# A nanobody against a DUF1987 domain-containing protein

The starting nanobody lays all three CDRs against a largely helical face of its target, a DUF1987 domain-containing protein from Bacteroidota. Every structure and binding effect here is a model prediction, and experiments might show something different.

Target sequence: MEPLYIEGTDESPEIILDKSAGNFEFKGKSLPEDVKAFYNPVLEWLDGYIANPNPDTVVNFRMDYFNSASAKQIMDILTCFEKVYQKGNDVLIRWHFASDDEDMEDAGASYEGIVDLPIELIAY

Starting nanobody: QLQLVESGGGLVQAGGSMRLSCAASGSIAGNIVGWHRQAPGKQRELVAAIFGTFTFYDDSVKGRFTISRDNTKNTVYLQMNSLKVEDTAVYYCARDDDDDLEFAYWGQGTQVTVSS

Modelled complex:
């Protein structure tokens, strides 16, 4: 399947979804004007990935900020990876947060409580 | 049709506290619920939002306002502390539309008046 690359802006994250390279990254700020339209291609790609996933999937989240609508979309993204995990594949989410960013640390911990998925909280 | 009913507004002195309630006629689990306010002559602005355990605040209220929910009562609360005259507004509760993630279901609003 073709990789998905979305260039980051001041208001939308950089997203890399590359099955053959094993590279799954979300980076930056998420407050796009149309959150649903921005994330629909991502969720569509992930639906395809669930059908034939890699045996090991490591996903890096390096978010600086996101709004409530984006938080809901990120939960849907994590649910896609949870489906990969429930099929018997290895999945690890690496949630990176600045060491002085309590809000981002708390966000990662909240997702850990919502999805049945290994999430590693990584201060930087 | 989902109905949202705000209550708890009224007159309060600056420095005081007040709690708003938003009762939903159906389940709000899995949805974003937001408190918005509109002061006279101003645009409506999002004050706080809650999604699951996630809370989001406008900078003007951070540290003073707390949003919370009780899923067993389908109710969202806004605890407002250290109130200022500039907090005077009609406060609206709203829930997102699952299809576009925009706030689509609105209450009628409750007036909050902060006197000096």
């Amino acid at each position: 399947m073709e990789p998905l690359y979305i260039e980051g802006t001041d208001e939308s994250p950089e997203i890399i979804l590359d099955k053959s390279a094993g590279n799954f990254e979300f980076k930056g700020k998420s407050l796009p004007e149309d959150v649903k339209a921005f994330y629909n291609p991502v969720l569509e790609w992930l639906d395809g990935y669930i059908a034939n996933p890699n045996p090991d999937t490591v996903v890096n989240f390096r978010m600086d900020y996101f709004n409530s609508a984006s938080a809901k979309q990120i939960m849907d993204i994590l649910t896609c990876f949870e489906k990969v995990y429930q099929k018997g594949n290895d999945v690890l989410i690496r949630w990176h947060f600045a060491s002085d960013d309590e809000d981002m640390e708390d966000a990662g911990a909240s997702y850990e409580g919502i999805v049945d998925l290994p999430i590693e909280l990584i201060a930087y | 049709q989902l109905q949202l009913v705000e209550s708890g507004g009224g007159l309060v002195q600056a420095g005081g506290s007040m709690r708003l309630s938003c009762a939903a006629s159906g389940s709000i689990a899995g949805n974003i619920v937001g408190w918005h306010r509109q002061a006279p002559g101003k645009q409506r602005e999002l004050v706080a939002a809650i999604f699951g355990t996630f809370t989001f605040y406008d900078d003007s209220v951070k540290g003073r306002f707390t949003i919370s929910r009780d899923n067993t009562k389908n109710t969202v609360y806004l605890q407002m502390n250290s109130l200022k005259v500039e907090d005077t507004a009609v406060y609206y509760c709203a829930r997102d539309d699952d299809d576009d993630l925009e706030f689509a279901y609105w209450g009628q609003g409750t007036q909050v008046t902060v006197s000096s």

Numbering runs sequentially along each chain and follows no antibody scheme. In the binder's CDR2, Phe51 rests on target Ala71, Lys72 and Met75, while Phe54 and Phe56 cover neighbouring patches. CDR1 and CDR3 converge on target Lys72, which makes a backbone hydrogen bond with binder Gly30, salt bridges with Asp96 and Asp98, and packing contacts with Ile32 and Leu101. Each mutant is built on and compared with the current lead, initially this design.

## The CDR2 aromatics and the loops around target Lys72

Phe54→Tyr in CDR2 is expected to reduce affinity. The phenylalanine lies against Ala107, Ser110 and Tyr111 on a target helix, whereas the mutant cannot be placed reliably. Tyrosine adds only a hydroxyl, so the site may be short of room or unable to satisfy a buried polar group.

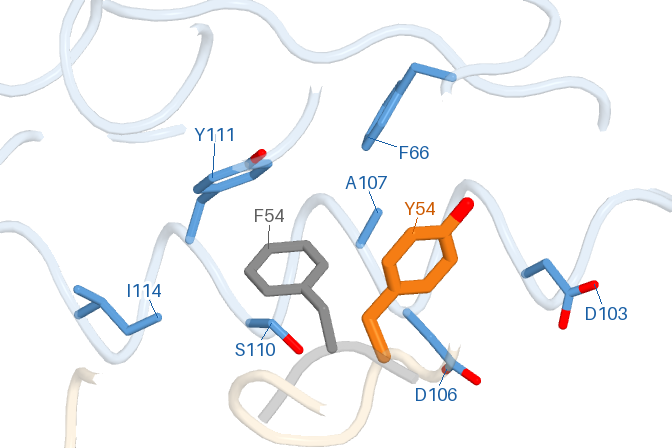
Binder Phe54→Tyr, with the old side chain in gray, the new one in orange and target residues, including Ala107, Ser110 and Tyr111, in blue. Dashes in these pictures mark polar contacts in a single prediction; only those that persist from model to model count as bonds in the text.

With Asn31→His in CDR1 and Leu101→Gly in CDR3, predicted affinity falls. Asn31 only grazes target Lys72, but Leu101 packs against both Lys72 and Gln73. Removing that side chain is a plausible cost, although the pose is uncertain and histidine may share the blame.

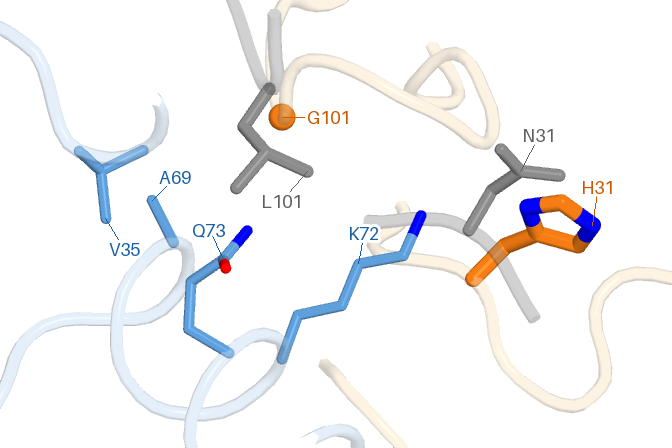
Leu101→Gly and Asn31→His beside target Val35, Ala69, Lys72 and Gln73.

Pairing Asn31→Glu with Asp98→Glu lowers predicted affinity sharply. Asp98 originally forms a salt bridge with target Lys72, and the mutant has no dependable pose despite offering that lysine more negative charge. Geometry or crowding among acids may matter more than net charge, but the two effects cannot be separated.

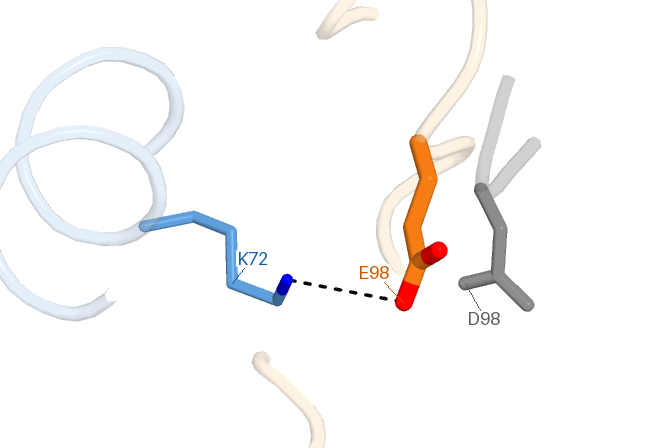
Asp98→Glu next to target Lys72.

Phe54→Ser is expected to reduce affinity greatly. No convincing complex emerges, and a small polar side chain probably leaves bare the surface that the ring covers on target Ala107, Ser110 and Tyr111.

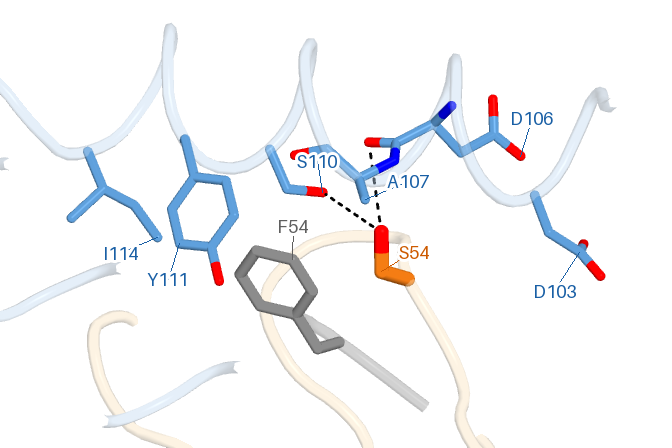
Phe54→Ser with target residues including Ala107, Ser110, Tyr111 and Ile114.

Further along CDR2, Phe56→Leu brings a steep fall in predicted affinity. The ring lies over target Phe66, Asn67, Ser68 and Ala71, where a loop runs into a helix. The mutant's placement is unreliable, but branched leucine may be a poor substitute for a flat face there.

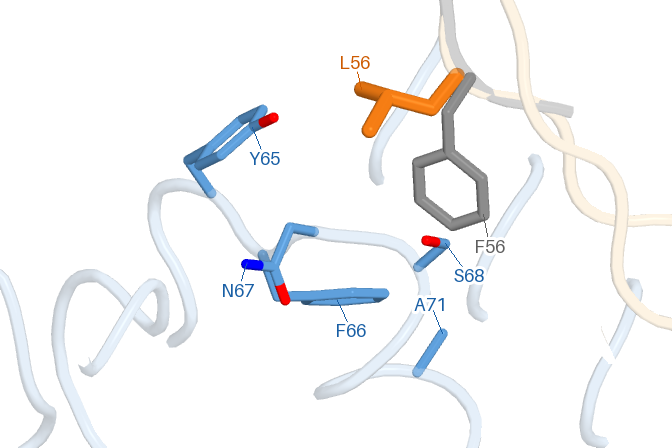
Phe56→Leu laid onto the earlier design's pose, near target Phe66, Asn67, Ser68 and Ala71.

For Phe56→Gln, predicted affinity also falls. An amide could in principle hydrogen bond to target Asn67 or Ser68, but no trustworthy pose supports this, and it presumably does not repay the lost ring packing.

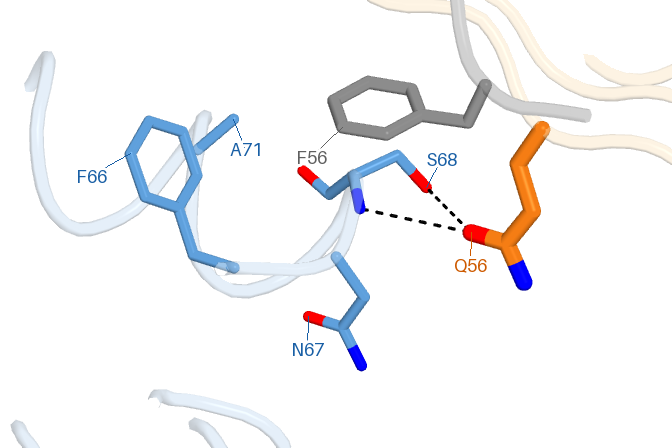
Phe56→Gln beside target Phe66, Asn67, Ser68 and Ala71.

## CDR2 along the target helix at Ser110

Phe54→Leu is expected to enhance affinity greatly, and this mutant becomes the current lead. Leucine keeps the contacts with target Ala107, Ser110 and Tyr111 and adds Phe66, while binder Ile32 loses touch with target Ala69. A compact aliphatic group seems to settle into this site better than a rigid ring, while staying nonpolar.

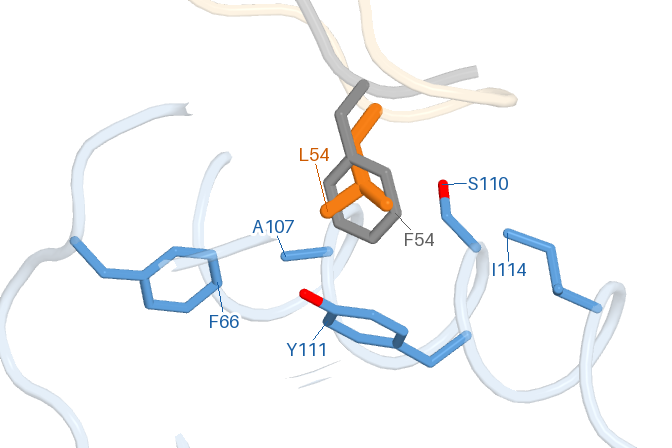
Phe54→Leu among target Phe66, Ala107, Ser110, Tyr111 and Ile114.

Next door, Thr53→Asn leaves predicted affinity essentially unchanged and is not kept. Threonine's hydrogen bond to target Ser110 gives way to a glancing contact, and binder Ile32 regains target Ala69. Either the hydrogen bond is worth little or the two changes offset each other.

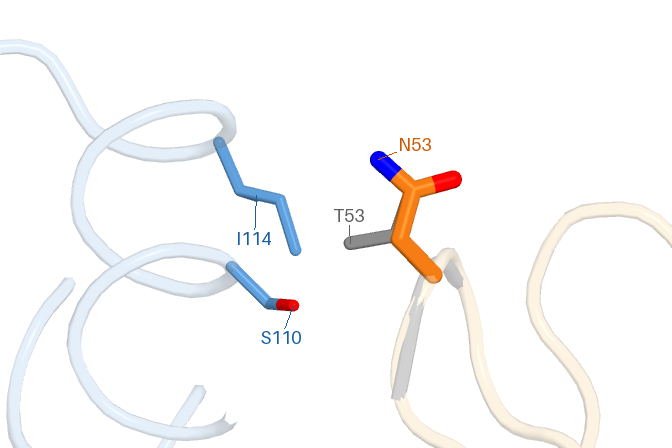
Thr53→Asn near target Ser110 and Ile114.

When Leu54→Asp is combined with Asp98→Ala, predicted affinity falls a long way. The first puts a charge where leucine meets target Phe66, Ala107 and Tyr111, and the second removes a carboxylate that pairs with target Lys72. Either could be costly, and the complex is too uncertain to say which.

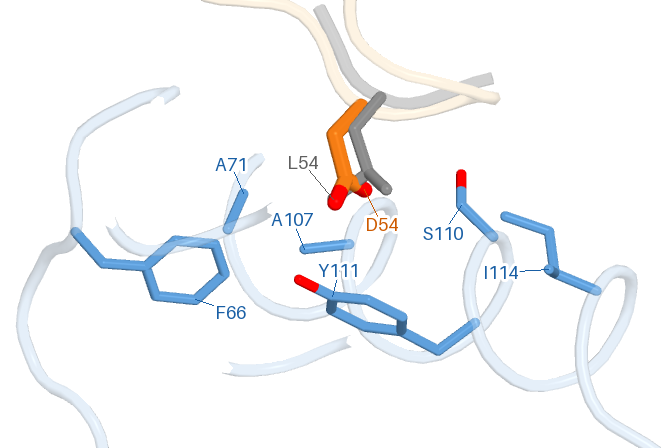
Leu54→Asp superimposed on the earlier design's pose, with target Phe66, Ala107, Ser110 and Tyr111.

## The surface around target Phe66

Phe56→Met is expected to reduce affinity substantially. Methionine is hydrophobic and adaptable, yet the mutant finds no well-defined pose. A flexible chain probably cannot reproduce the ring's broad contact with target Phe66 through Ser68 and Ala71.

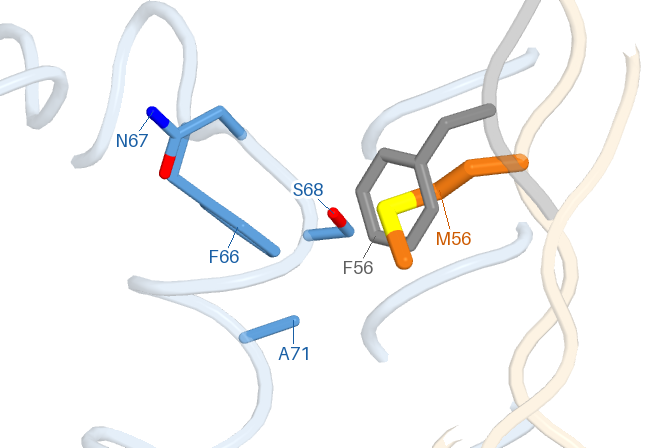
Phe56→Met alongside target Phe66, Asn67, Ser68 and Ala71.

Leu54→Trp causes a large drop in predicted affinity. The binder can no longer be positioned with confidence, and the indole is likely too bulky for leucine's place between target Phe66 and the Ala107 to Tyr111 stretch. With leucine ahead of phenylalanine, and phenylalanine ahead of tyrosine, this suggests a size limit.

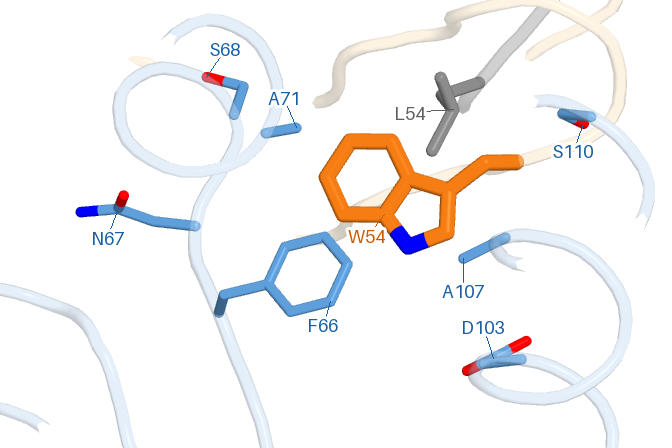
Leu54→Trp with target residues including Phe66, Asp103, Ala107 and Ser110.

The mutant carrying Phe56→Asn and Leu101→Asn has far lower predicted affinity. Small amides replace both the ring over target Phe66 to Ser68 and the leucine against Lys72 and Gln73. Lost nonpolar packing at either site could explain this, though no firm pose shows it.

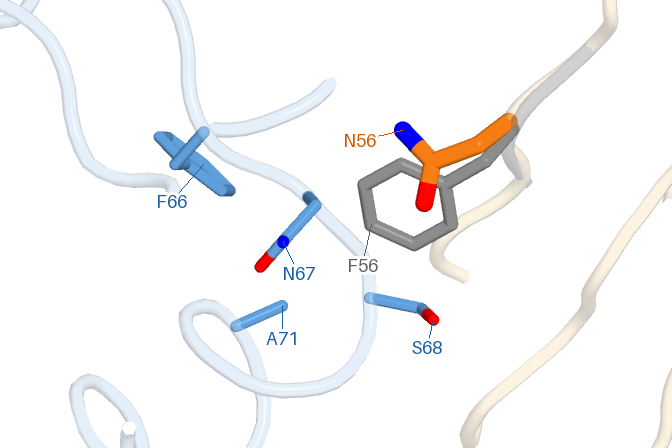
Phe56→Asn mapped onto the earlier design's pose, beside target Phe66, Asn67, Ser68 and Ala71.

Ile32→Trp together with Phe56→Asn is likewise expected to reduce affinity severely. In the current lead, CDR1's Ile32 sits against target Ser68 and Lys72, where tryptophan might be crowded. The pose is unresolved and the Phe56 ring is also gone, so this says little about position 32 alone.

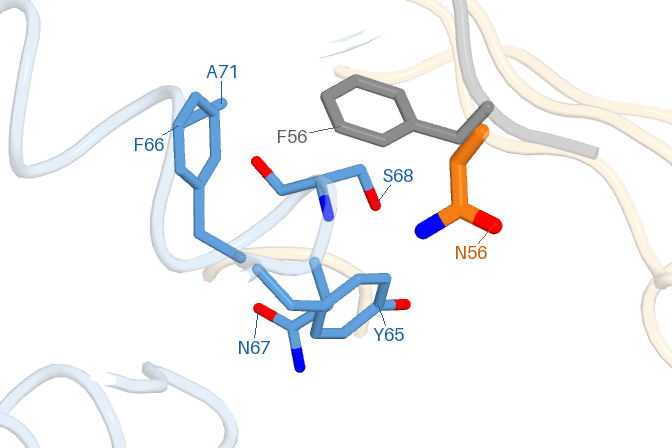
Phe56→Asn overlaid on the earlier design's pose, with target Tyr65 through Ser68 and Ala71.

Phe56→Gln, now on the Leu54 background, makes predicted affinity fall steeply. Again no reliable arrangement replaces the ring's contacts at the target's loop-to-helix junction. Leucine at 54 apparently does not make that packing dispensable.

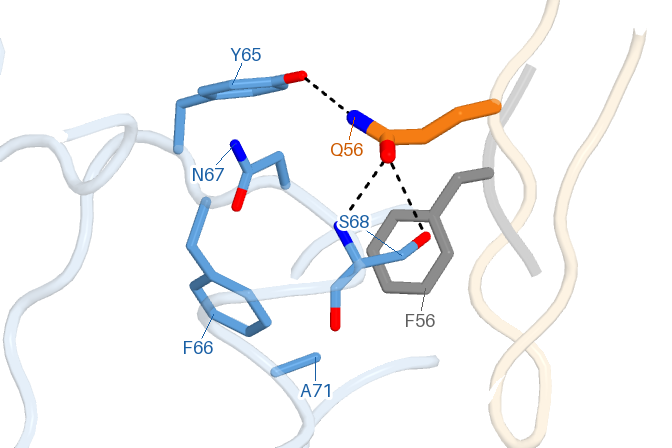
Phe56→Gln near target Tyr65, Phe66, Asn67, Ser68 and Ala71.

Combining Phe56→Ile with Asp99→Val in CDR3 gives a heavy loss of predicted affinity. Asp99 merely brushes target Lys36, whereas Phe56 is well packed. The ring is therefore the likelier cause, in line with the single replacements, but the pose is doubtful and valine may contribute.

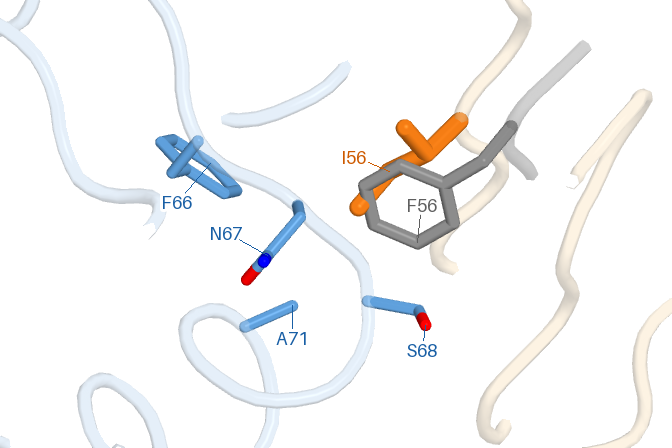
Phe56→Ile beside target Phe66, Asn67, Ser68 and Ala71.

## CDR2 from target Met75 to the Asn67 loop

With Gly52→Leu, predicted affinity rises greatly, and the replacement joins Leu54 in the current lead. Glycine makes no lasting contact with the target, but leucine reaches its Met75 and Ile114, spanning two helices. Burying that nonpolar surface is the probable benefit. Binder Ile32 also recovers target Ala69, while binder Thr53 loses its hydrogen bond to target Ser110, another sign that this bond is expendable.

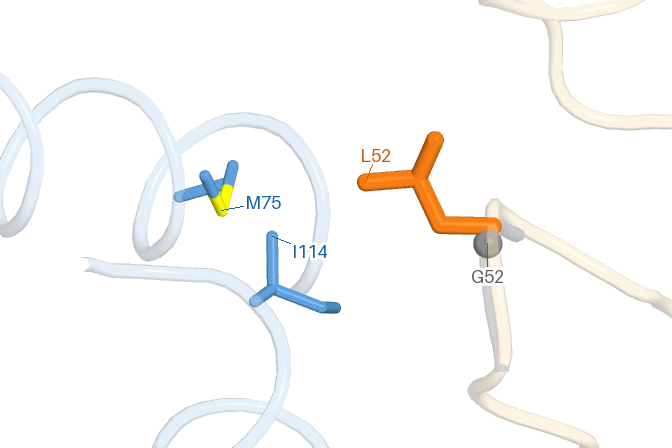
Gly52→Leu with target Met75 and Ile114.

On this background, Phe56→Leu plus Asp99→Trp is expected to reduce affinity drastically. The ring over target Phe66 to Ser68 is removed, and a bulky indole replaces an acid at the fringe of target Lys36. The mutant has no credible pose. Leucine at 56 is already damaging alone in the starting design, so tryptophan's own effect remains unknown.

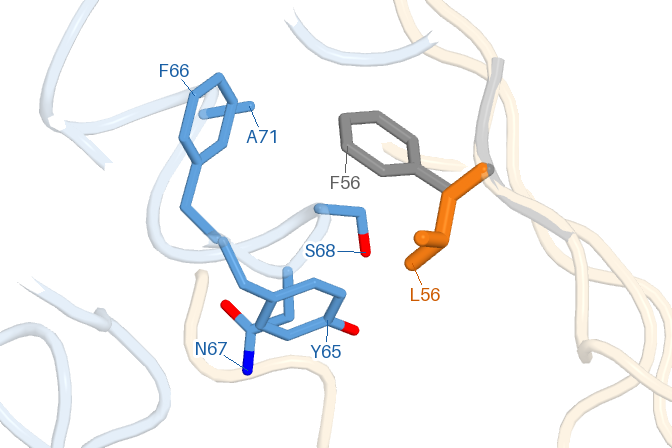
Phe56→Leu placed on the earlier design's pose, near target Tyr65 through Ser68 and Ala71.

## CDR1 and CDR3 on the target helix at Lys72

Gly30→Asp with Leu101→Tyr is expected to enhance affinity, and both pass into the current lead. Position 30 keeps its backbone hydrogen bond to target Lys72. Leu101 by now packs against target Lys36, Ala69, Lys72 and Gln73, and tyrosine retains these, extends to Val35 and hydrogen bonds to Asp76. A ring with a polar tip seems well suited to a packing surface edged by a carboxylate. The new contacts belong to tyrosine, but Asp30 could help through its charge near the lysine, so the gain belongs to the pair.

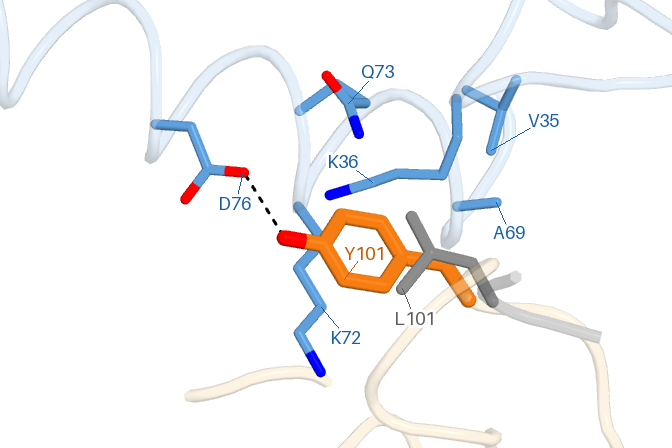
Leu101→Tyr among target Val35, Lys36, Ala69, Lys72, Gln73 and Asp76.

## The whole interface

The best design overall carries Gly30→Asp, Gly52→Leu, Phe54→Leu and Leu101→Tyr. Its predicted affinity is far above that of the start, and its interface is modelled with confidence.

Final nanobody: QLQLVESGGGLVQAGGSMRLSCAASGSIADNIVGWHRQAPGKQRELVAAIFLTLTFYDDSVKGRFTISRDNTKNTVYLQMNSLKVEDTAVYYCARDDDDDYEFAYWGQGTQVTVSS

In this complex, binder framework residue Lys62 forms a salt bridge with target Asp103. Binder Asp96 still pairs with target Lys72, but the Asp98 salt bridge and the contact between Leu54 and target Phe66 no longer stand out.

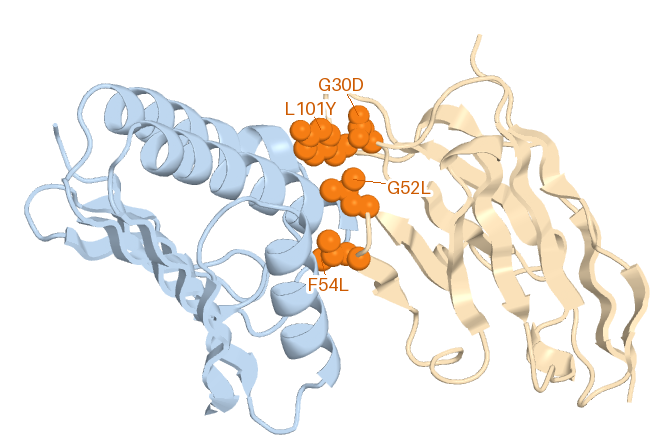
The whole final complex, with the target in pale blue, the binder in pale orange and side chains that differ from the start as orange spheres.

The predictions favor a hydrophobic CDR2 with each side chain shaped to its site. Binder Phe51 and Leu52 cover target Met75, with the leucine extending to Ile114. Position 54 does best with a medium aliphatic side chain against target Ala107, Ser110 and Tyr111. Position 56 appears to need its flat ring, since every alternative tried fares worse, although none is aromatic.

Around target Lys72, the favored arrangement is a backbone hydrogen bond from binder position 30, packing from Ile32 and a carboxylate at 96. Tyr101, tested only alongside Asp30, adds broad packing and a hydrogen bond to target Asp76. The predictions argue against bulky aromatics or small polar residues at 54 and against aliphatic or amide side chains at 56. More tentatively, because the evidence comes from paired replacements, they also disfavor altering Asp98 or putting glycine or asparagine at 101.